# Reading a minibinder interface on a GNAT acetyltransferase

One tryptophan on a strand of this target lends its broad indole ring to both helices of the starting binder. The target is a GNAT family N-acetyltransferase from Gammaproteobacteria, possibly one domain of it, and the minibinder has 63 residues. Every structure and outcome here is a computed prediction, untested by experiment.

Target sequence: MWTSWTLLGFGVWVIQCKDTQAIVGTCGFWQGYGWPRELTWWILPEFRGQGIATEASLCAIDHAYNQWHWERVETYMNDNNNAARALVEKLGGEIIHRARFSDGLERNVYHLPNTR

Starting binder: QELSSKKVRLYLIGDLEEDDEEVIEALQELGKIMRKKKFDDDDDDDDEEDEKILKLAKILAKR

Here is the predicted structure of the unmutated complex.
């Protein structure tokens, strides 16, 4: 079975802190079968609240727009995920529509801007 | 390919020149867990899933 990188030309990066060389999370793009492509991230709990997810997400978004030349970068989350929404808003994300997904739930879809 | 910012370095998961079965499986499992964590918020607080994500990320970073 091929990876997202092999099949689609995108995927997820591993985040390493420059100071400590510690692996602290992941960030990038994922597309589940039958689902829209999405920016996604995860930070080890003890490293949260330090701006790492923001910094990594900006890098990934910039790469998608300026190296992969994507026309849009989008993400979505459940309505009750306040942390994910706060991050997306901090990245300059704005709701472009609300969609029903194959699991039967509705979610706002956010557009993430190219800030260059 | 490596990306760099002020505090962090981002490594591509999987060497694009190598189709290692272990890497392919790790990438697929990682993506599924990360979407679940993004949807489930904090109501479960499942340390076991967090440990799986970290383990997979470390395996991939060795590449």
């Amino acid at each position: 079975m091929w990876t997202s990188w092999t099949l689609l030309g995108f995927g997820v990066w591993v985040i390493q802190c420059k100071d400590t060389q510690a692996i602290v999370g992941t960030c990038g793009f994922w597309q589940g079968y039958g689902w829209p492509r999405e920016l996604t991230w995860w930070i080890l709990p003890e490293f949260r609240g330090q701006g790492i997810a923001t910094e990594a997400s900006l890098c990934a978004i910039d790469h998608a727009y300026n190296q992969w030349h994507w026309e849009r970068v989008e993400t979505y989350m459940n309505d009750n995920n306040n942390a994910a929404r706060a991050l997306v808003e901090k990245l300059g994300g704005e709701i472009i529509h609300r969609a029903r997904f194959s699991d039967g739930l509705e979610r706002n879809v956010y557009h993430l801007p190219n800030t260059r | 390919q490596e990306l760099s910012s002020k505090k962090v370095r981002l490594y591509l998961i999987g060497d694009l020149e190598e189709d290692d079965e272990e890497v392919i499986e790790a990438l697929q499992e990682l993506g599924k867990i990360m979407r679940k964590k993004k949807f489930d918020d904090d109501d479960d607080d499942d340390d076991e899933e967090d440990e799986k994500i970290l383990k997979l990320a470390k395996i991939l970073a060795k590449r």

That tryptophan is the target's W42. Elsewhere, the binder's strand pairs with the target's V14 and Q16, and the end of its first helix reaches the target's loops around E38 and N78. Substitutions always refer to the binder, and each step is compared with the running best.

## Y11R

How would you characterise the effect of Y11R on the bound state? Its predicted stability is about the same, so the starting design remains the running best. Arginine, like tyrosine at this strand position, pairs its backbone with the target's V14 and hydrogen-bonds to Q16. The pose shifts, trading contacts elsewhere with no clear net gain.

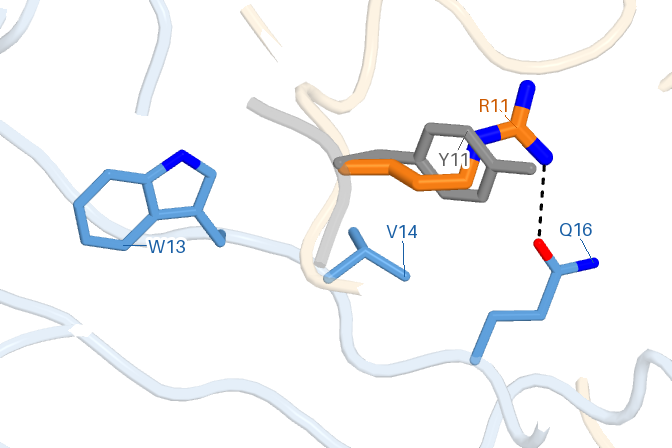
Y11R near the target's W13, V14 and Q16, with the old side chain gray, the new one orange and target residues blue. Throughout, dashed lines are the polar contacts of just the one model drawn; the text goes by what most predictions agree on, which may be fewer bonds.

## F39D

Is F39D affinity-enhancing, affinity-reducing or neutral? It is predicted to enhance affinity, and is carried forward. At the end of the first helix, phenylalanine lies against the target's W35, Y76, N78 and R107. Aspartate keeps the N78 contact and forms a salt bridge with R107, while the binder's R35 gains one with the target's E38. These charge pairs plausibly outweigh the lost aromatic packing and the nearby negative charge of the target's D103.

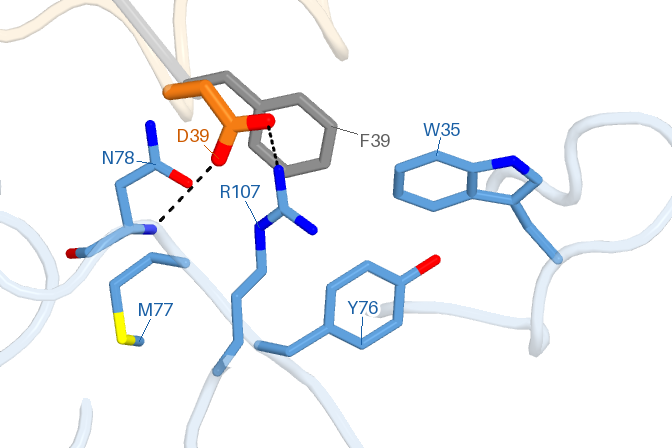
F39D with the target's W35, Y76, N78 and R107.

## Y11F and D39Q

Would Y11F with D39Q make a stronger or a weaker candidate? Weaker, the prediction suggests, so neither is kept. F11 adds contact with the target's V14 and I23, but neutral Q39 loses N78 and the R107 salt bridge, only grazing W35 and D103, and the pose moves. The lost charge pair is a likely cause, though the two substitutions cannot be separated.

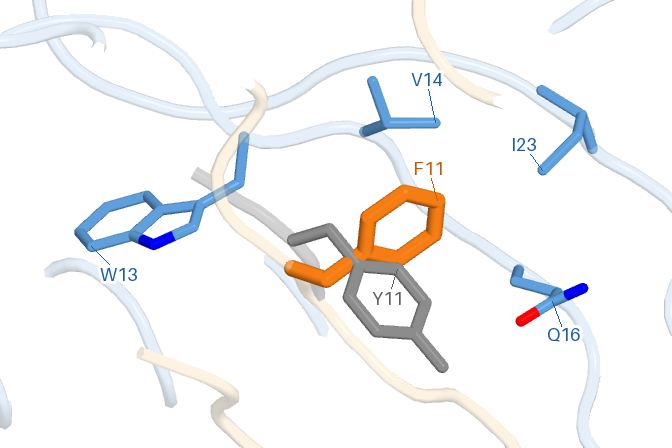
Y11F with the target's V14, Q16 and I23.

## L27Y and M34F

Is it true that L27Y with M34F strengthens binding? No, predicted binding gets weaker, and the pair is dropped. In the first helix, L27 touches the target's W5, and M34 fits among V12, T26, T40 and W41. The variant cannot be placed reliably, so its contacts are unknown. Either rigid ring might crowd the interface, but that is conjecture.

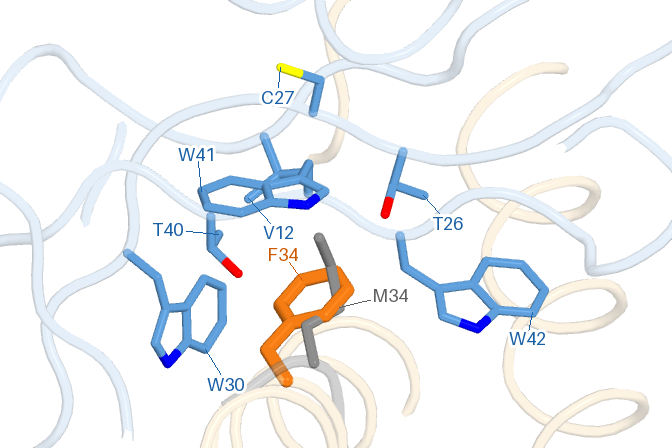
M34F among the target's V12, T26, T40 and W41.

## I53K

Does I53K enhance binding? No, predicted binding is diminished, and isoleucine stays. Both side chains reach from the second helix to the target's W42, but with lysine the pose shifts and the binder's M34 loses the target's T26 and W41. A compact, branched hydrocarbon may sit more steadily on the indole than a flexible, charged chain.

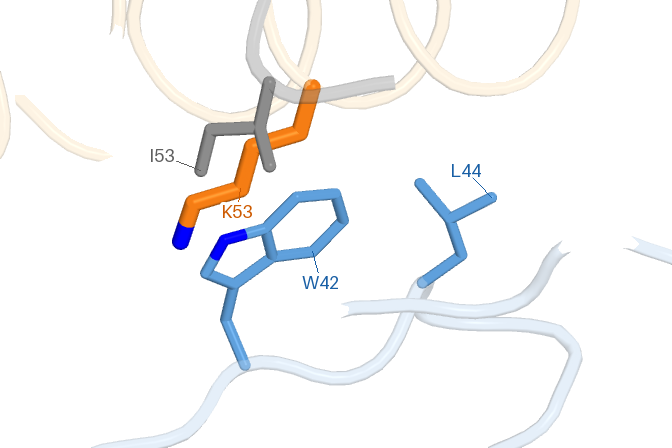
I53K beside the target's W42 and L44.

## S4D and L27E

What do S4D and L27E together do to the bound state? They are predicted to stabilise it greatly, and both join the running best. In the binder's opening loop, D4 turns a hydrogen bond with the target's K18 into a salt bridge. E27 leaves the target's W5 for T3, S4 and W30, hydrogen-bonding to the backbone of that S4. The binder's D50 also gains a salt bridge with the target's R48. Both new carboxylates find polar partners, and neither can claim the credit alone.

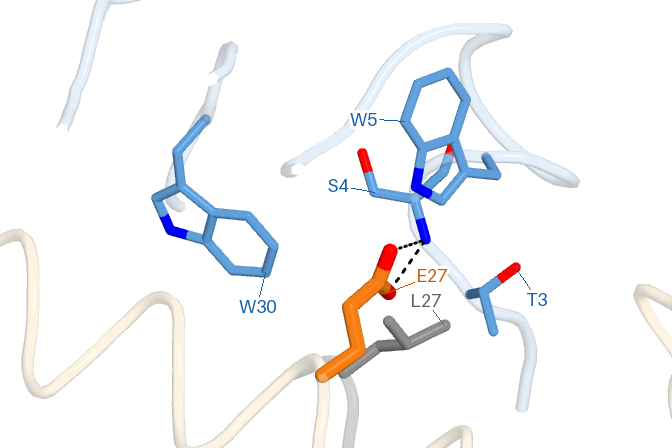
L27E with the target's T3, S4, W5 and W30.

## G31V

Where does G31V belong: affinity-enhancing, affinity-reducing or neutral? It is neutral in the prediction, and is not kept. Valine rests against the target's W30, which glycine in the first helix only brushes. Meanwhile the binder's R35 loses some packing and D50 its salt bridge, perhaps cancelling any benefit.

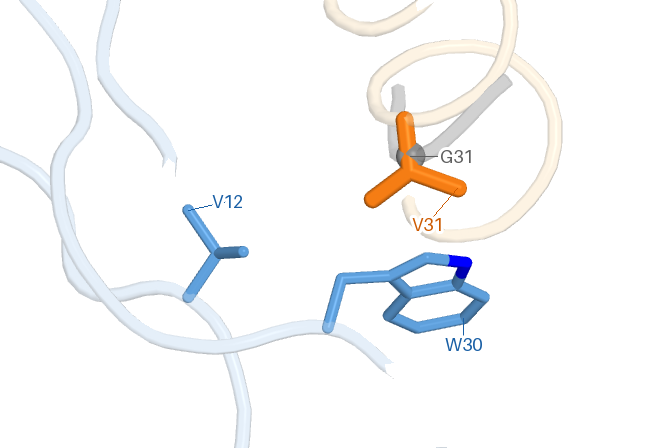
G31V near the target's V12 and W30.

## Y11R

Would Y11R make the present running best a stronger or a weaker candidate? Stronger, by prediction, and it is carried forward. Arginine retains the backbone pairing with the target's V14 and the contact with Q16, giving up tyrosine's packing against V14. The gains lie elsewhere: binder residues Q1, L10 and I13 reach the target's W13, C59 and W5, respectively. Arginine's own contacts do not explain the improvement. Since the same substitution was neutral in the starting design, its value seems to depend on the surrounding sequence.

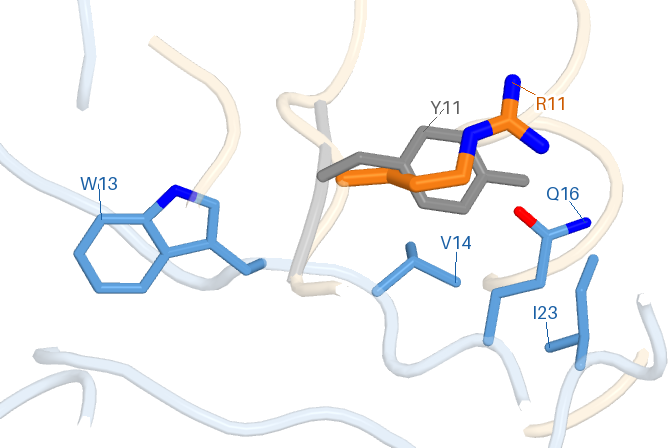
Y11R with the target's V14, Q16 and I23.

## K32A

Is it true that K32A strengthens binding? No, predicted binding is essentially unchanged, and lysine stays. Both residues at this first-helix position scarcely reach the target's W30, so shortening the side chain probably removes little that the interface uses.

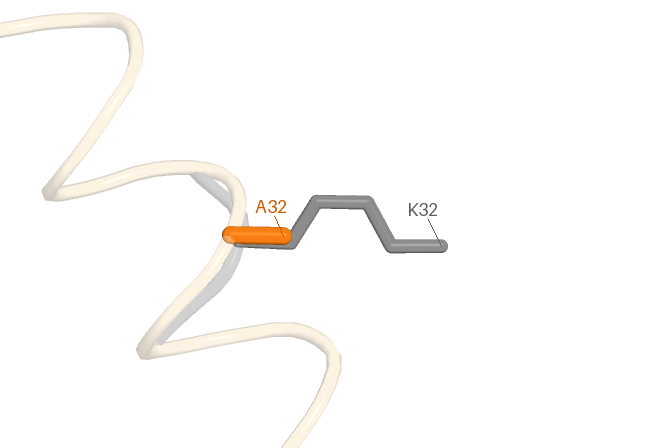
K32A, with no target residue close enough to be drawn.

## L3I

Is binding enhanced by L3I? No, it is computed to be essentially unaltered, and leucine stays. Either isomer reaches from the opening loop to the target's W13, C59 and H63, suggesting that this patch tolerates both shapes. The binder's D4 loses its salt bridge with the target's K18 at no evident cost, so that bridge may be dispensable.

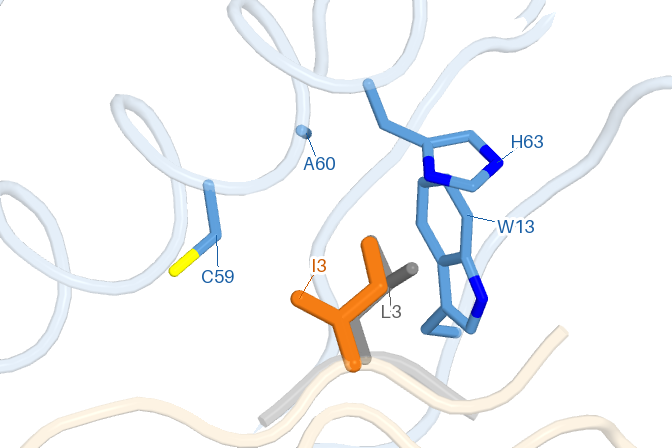
L3I against the target's W13, C59 and H63.

## D39F

How does D39F affect the bound state? It is predicted to destabilise it greatly, so aspartate stays. The ring spreads across the target's W35, Y76, M77, N78 and R107, but forfeits the R107 salt bridge and aspartate's hydrogen bond to the N78 backbone. Together with the earlier reverse substitution, this suggests that polar pairing matters more here than surface covered.

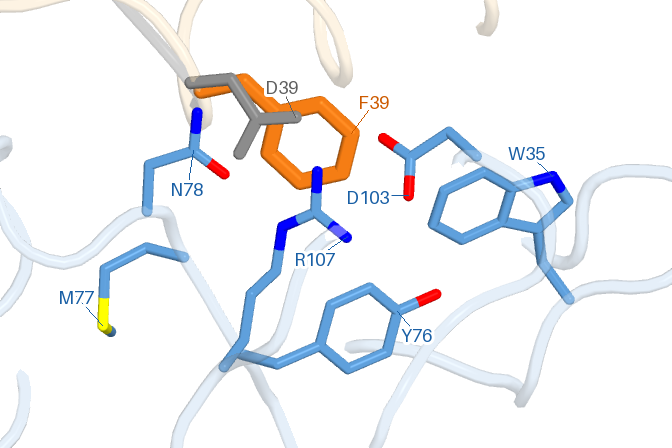
D39F with the target's W35, Y76, N78 and R107.

## R35K

Would you class R35K as affinity-enhancing, affinity-reducing or neutral? It is strongly affinity-reducing in the prediction, and is discarded. Lysine, near the end of the first helix, keeps the salt bridge with the target's E38 and the contact with W35. It loses arginine's packing against E38 and Y76, and the binder's D39 loses a hydrogen bond to the target's N78. Charge alone appears insufficient, and arginine's broad, flat guanidinium group may be what fits these aromatic neighbours.

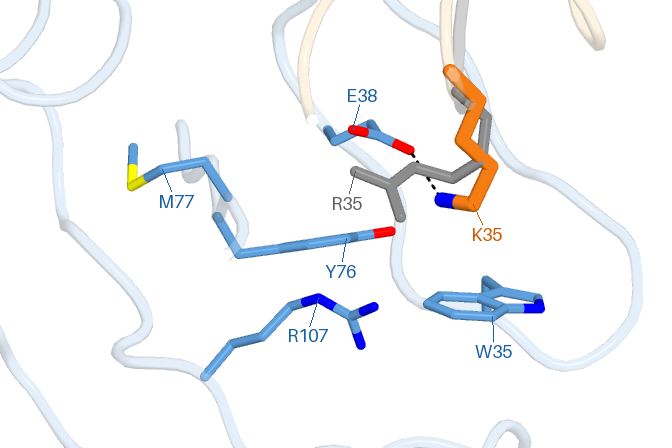
R35K with the target's W35, E38 and Y76.

## D39M

Does D39M give a stronger or a weaker candidate? A much weaker one, according to the prediction, and it is set aside. Methionine touches the target's Y76, M77, N78 and R107 but cannot form a salt bridge, and the binder's R35 loses its own bridge with the target's E38. A flexible hydrophobic chain fails as the ring does, which again points to the carboxylate.

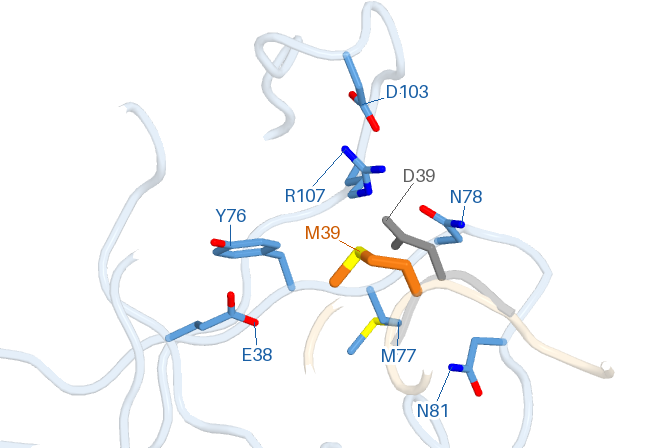
D39M with the target's Y76, M77, N78 and R107.

## V8G

Is it true that V8G strengthens binding? No, modelled binding is essentially unchanged, and valine stays. On the binder's strand, valine contacts the target's I15, Q16, C17 and E55, whereas glycine offers only a backbone hydrogen bond to K18. The binder's R9 takes up backbone bonds to the target's K18 and E55 that K7 gives up. This apparent slip of the strand may compensate for the missing side chain.

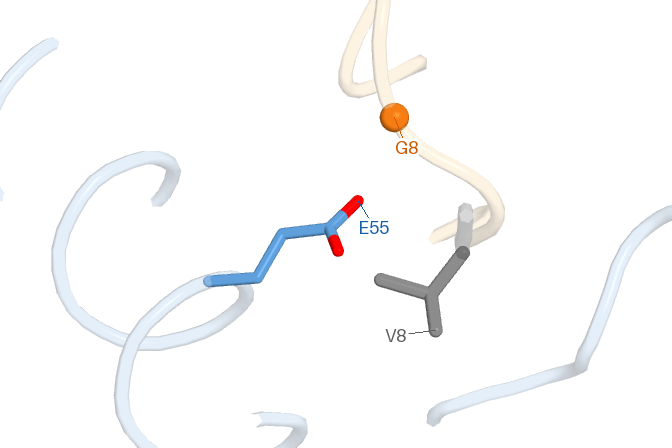
V8G near the target's E55, with the old binder laid onto the new pose.

## G14E and I53M

Do G14E and I53M together enhance binding? No, predicted binding is greatly diminished, and neither is kept. Loop position 14 makes no lasting target contact before or after, and M53 still touches the target's W42. Farther away, the binder's R35 loses its salt bridge with the target's E38. The loop may need glycine's flexibility, or W42 may prefer isoleucine, but the local contacts do not settle it.

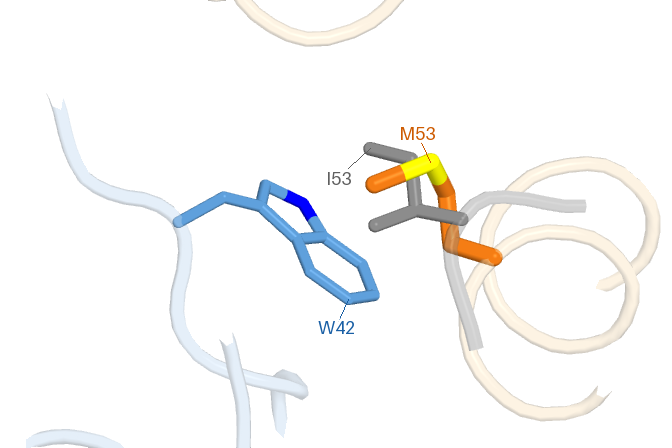
I53M beside the target's W42.

## L10F

What is the impact of L10F on the bound state? It is predicted to be destabilising, so leucine stays. Leucine points from the binder's strand into a hydrophobic pocket formed by the target's W13, I15, A56 and C59. Phenylalanine instead meets I15, C17, V24 and I52, and the strand's backbone pairing shifts. The ring is probably too bulky for the original pocket.

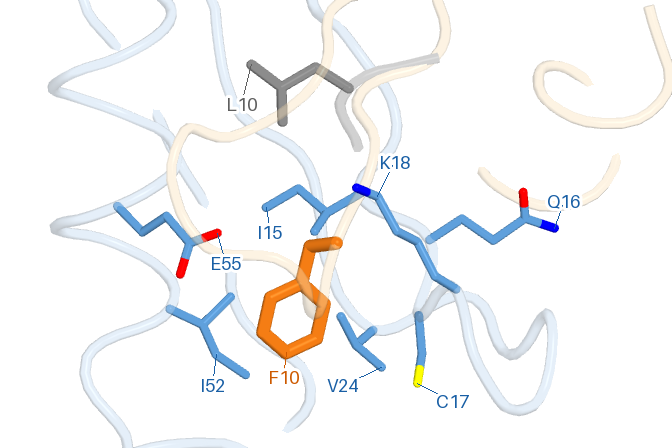
L10F with the target's I15, C17, V24 and I52, the old binder laid onto the new pose.

## L10N

Is L10N affinity-enhancing, affinity-reducing or neutral? It is predicted to reduce affinity sharply, and is not kept. Asparagine is close to leucine in size but holds no stable contact with the target. The pose shifts, and the binder's L3 loses the target's W13 and H63. Burying a polar amide is likely too costly, so this pocket seems to select for hydrophobicity as well as size.

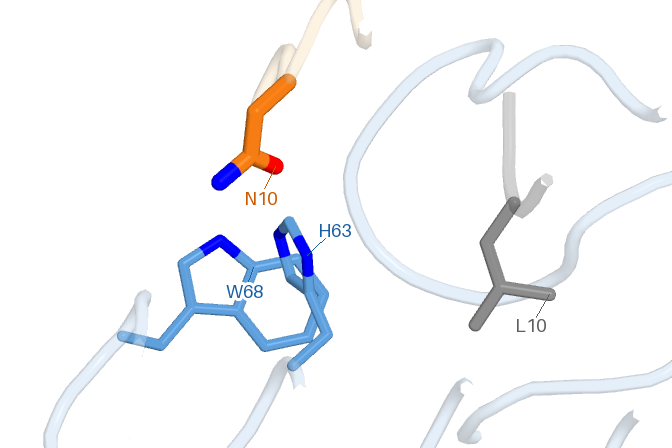
L10N with the target's H63 and W68, the old binder laid onto the new pose.

## What the target wants

The best design overall carries S4D, Y11R, L27E and F39D. It is predicted to bind far better than the start, with a confidently modelled interface.

Final binder: QELDSKKVRLRLIGDLEEDDEEVIEAEQELGKIMRKKKDDDDDDDDDEEDEKILKLAKILAKR

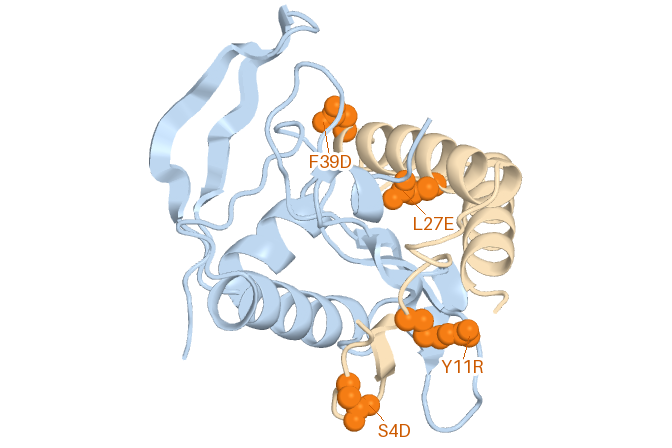
The whole final complex, with the target pale blue, the binder pale orange and the side chains that differ from the start as orange spheres.

At the end of the binder's first helix, the predictions favor aspartate at 39, paired with the target's R107, and arginine at 35, lying against W35, E38 and Y76. They disfavor hydrophobic residues at 39 and lysine at 35.

Along the strand, they favor backbone pairing with the target's V14 and Q16, a medium-sized aliphatic side chain at 10 and, in this sequence, arginine at 11. Both a large ring and a polar amide fare poorly at 10. Against the target's W42, isoleucine at 53 is preferred to lysine.

Acidic residues at binder positions 4 and 27 are favored as a pair, while L27Y with M34F and G14E with I53M are combinations to avoid. Positions 3, 8, 31 and 32 tolerate the substitutions tried. Overall, the predictions favor hydrophobic side chains sized to their pockets, with charged groups placed where the target offers a partner.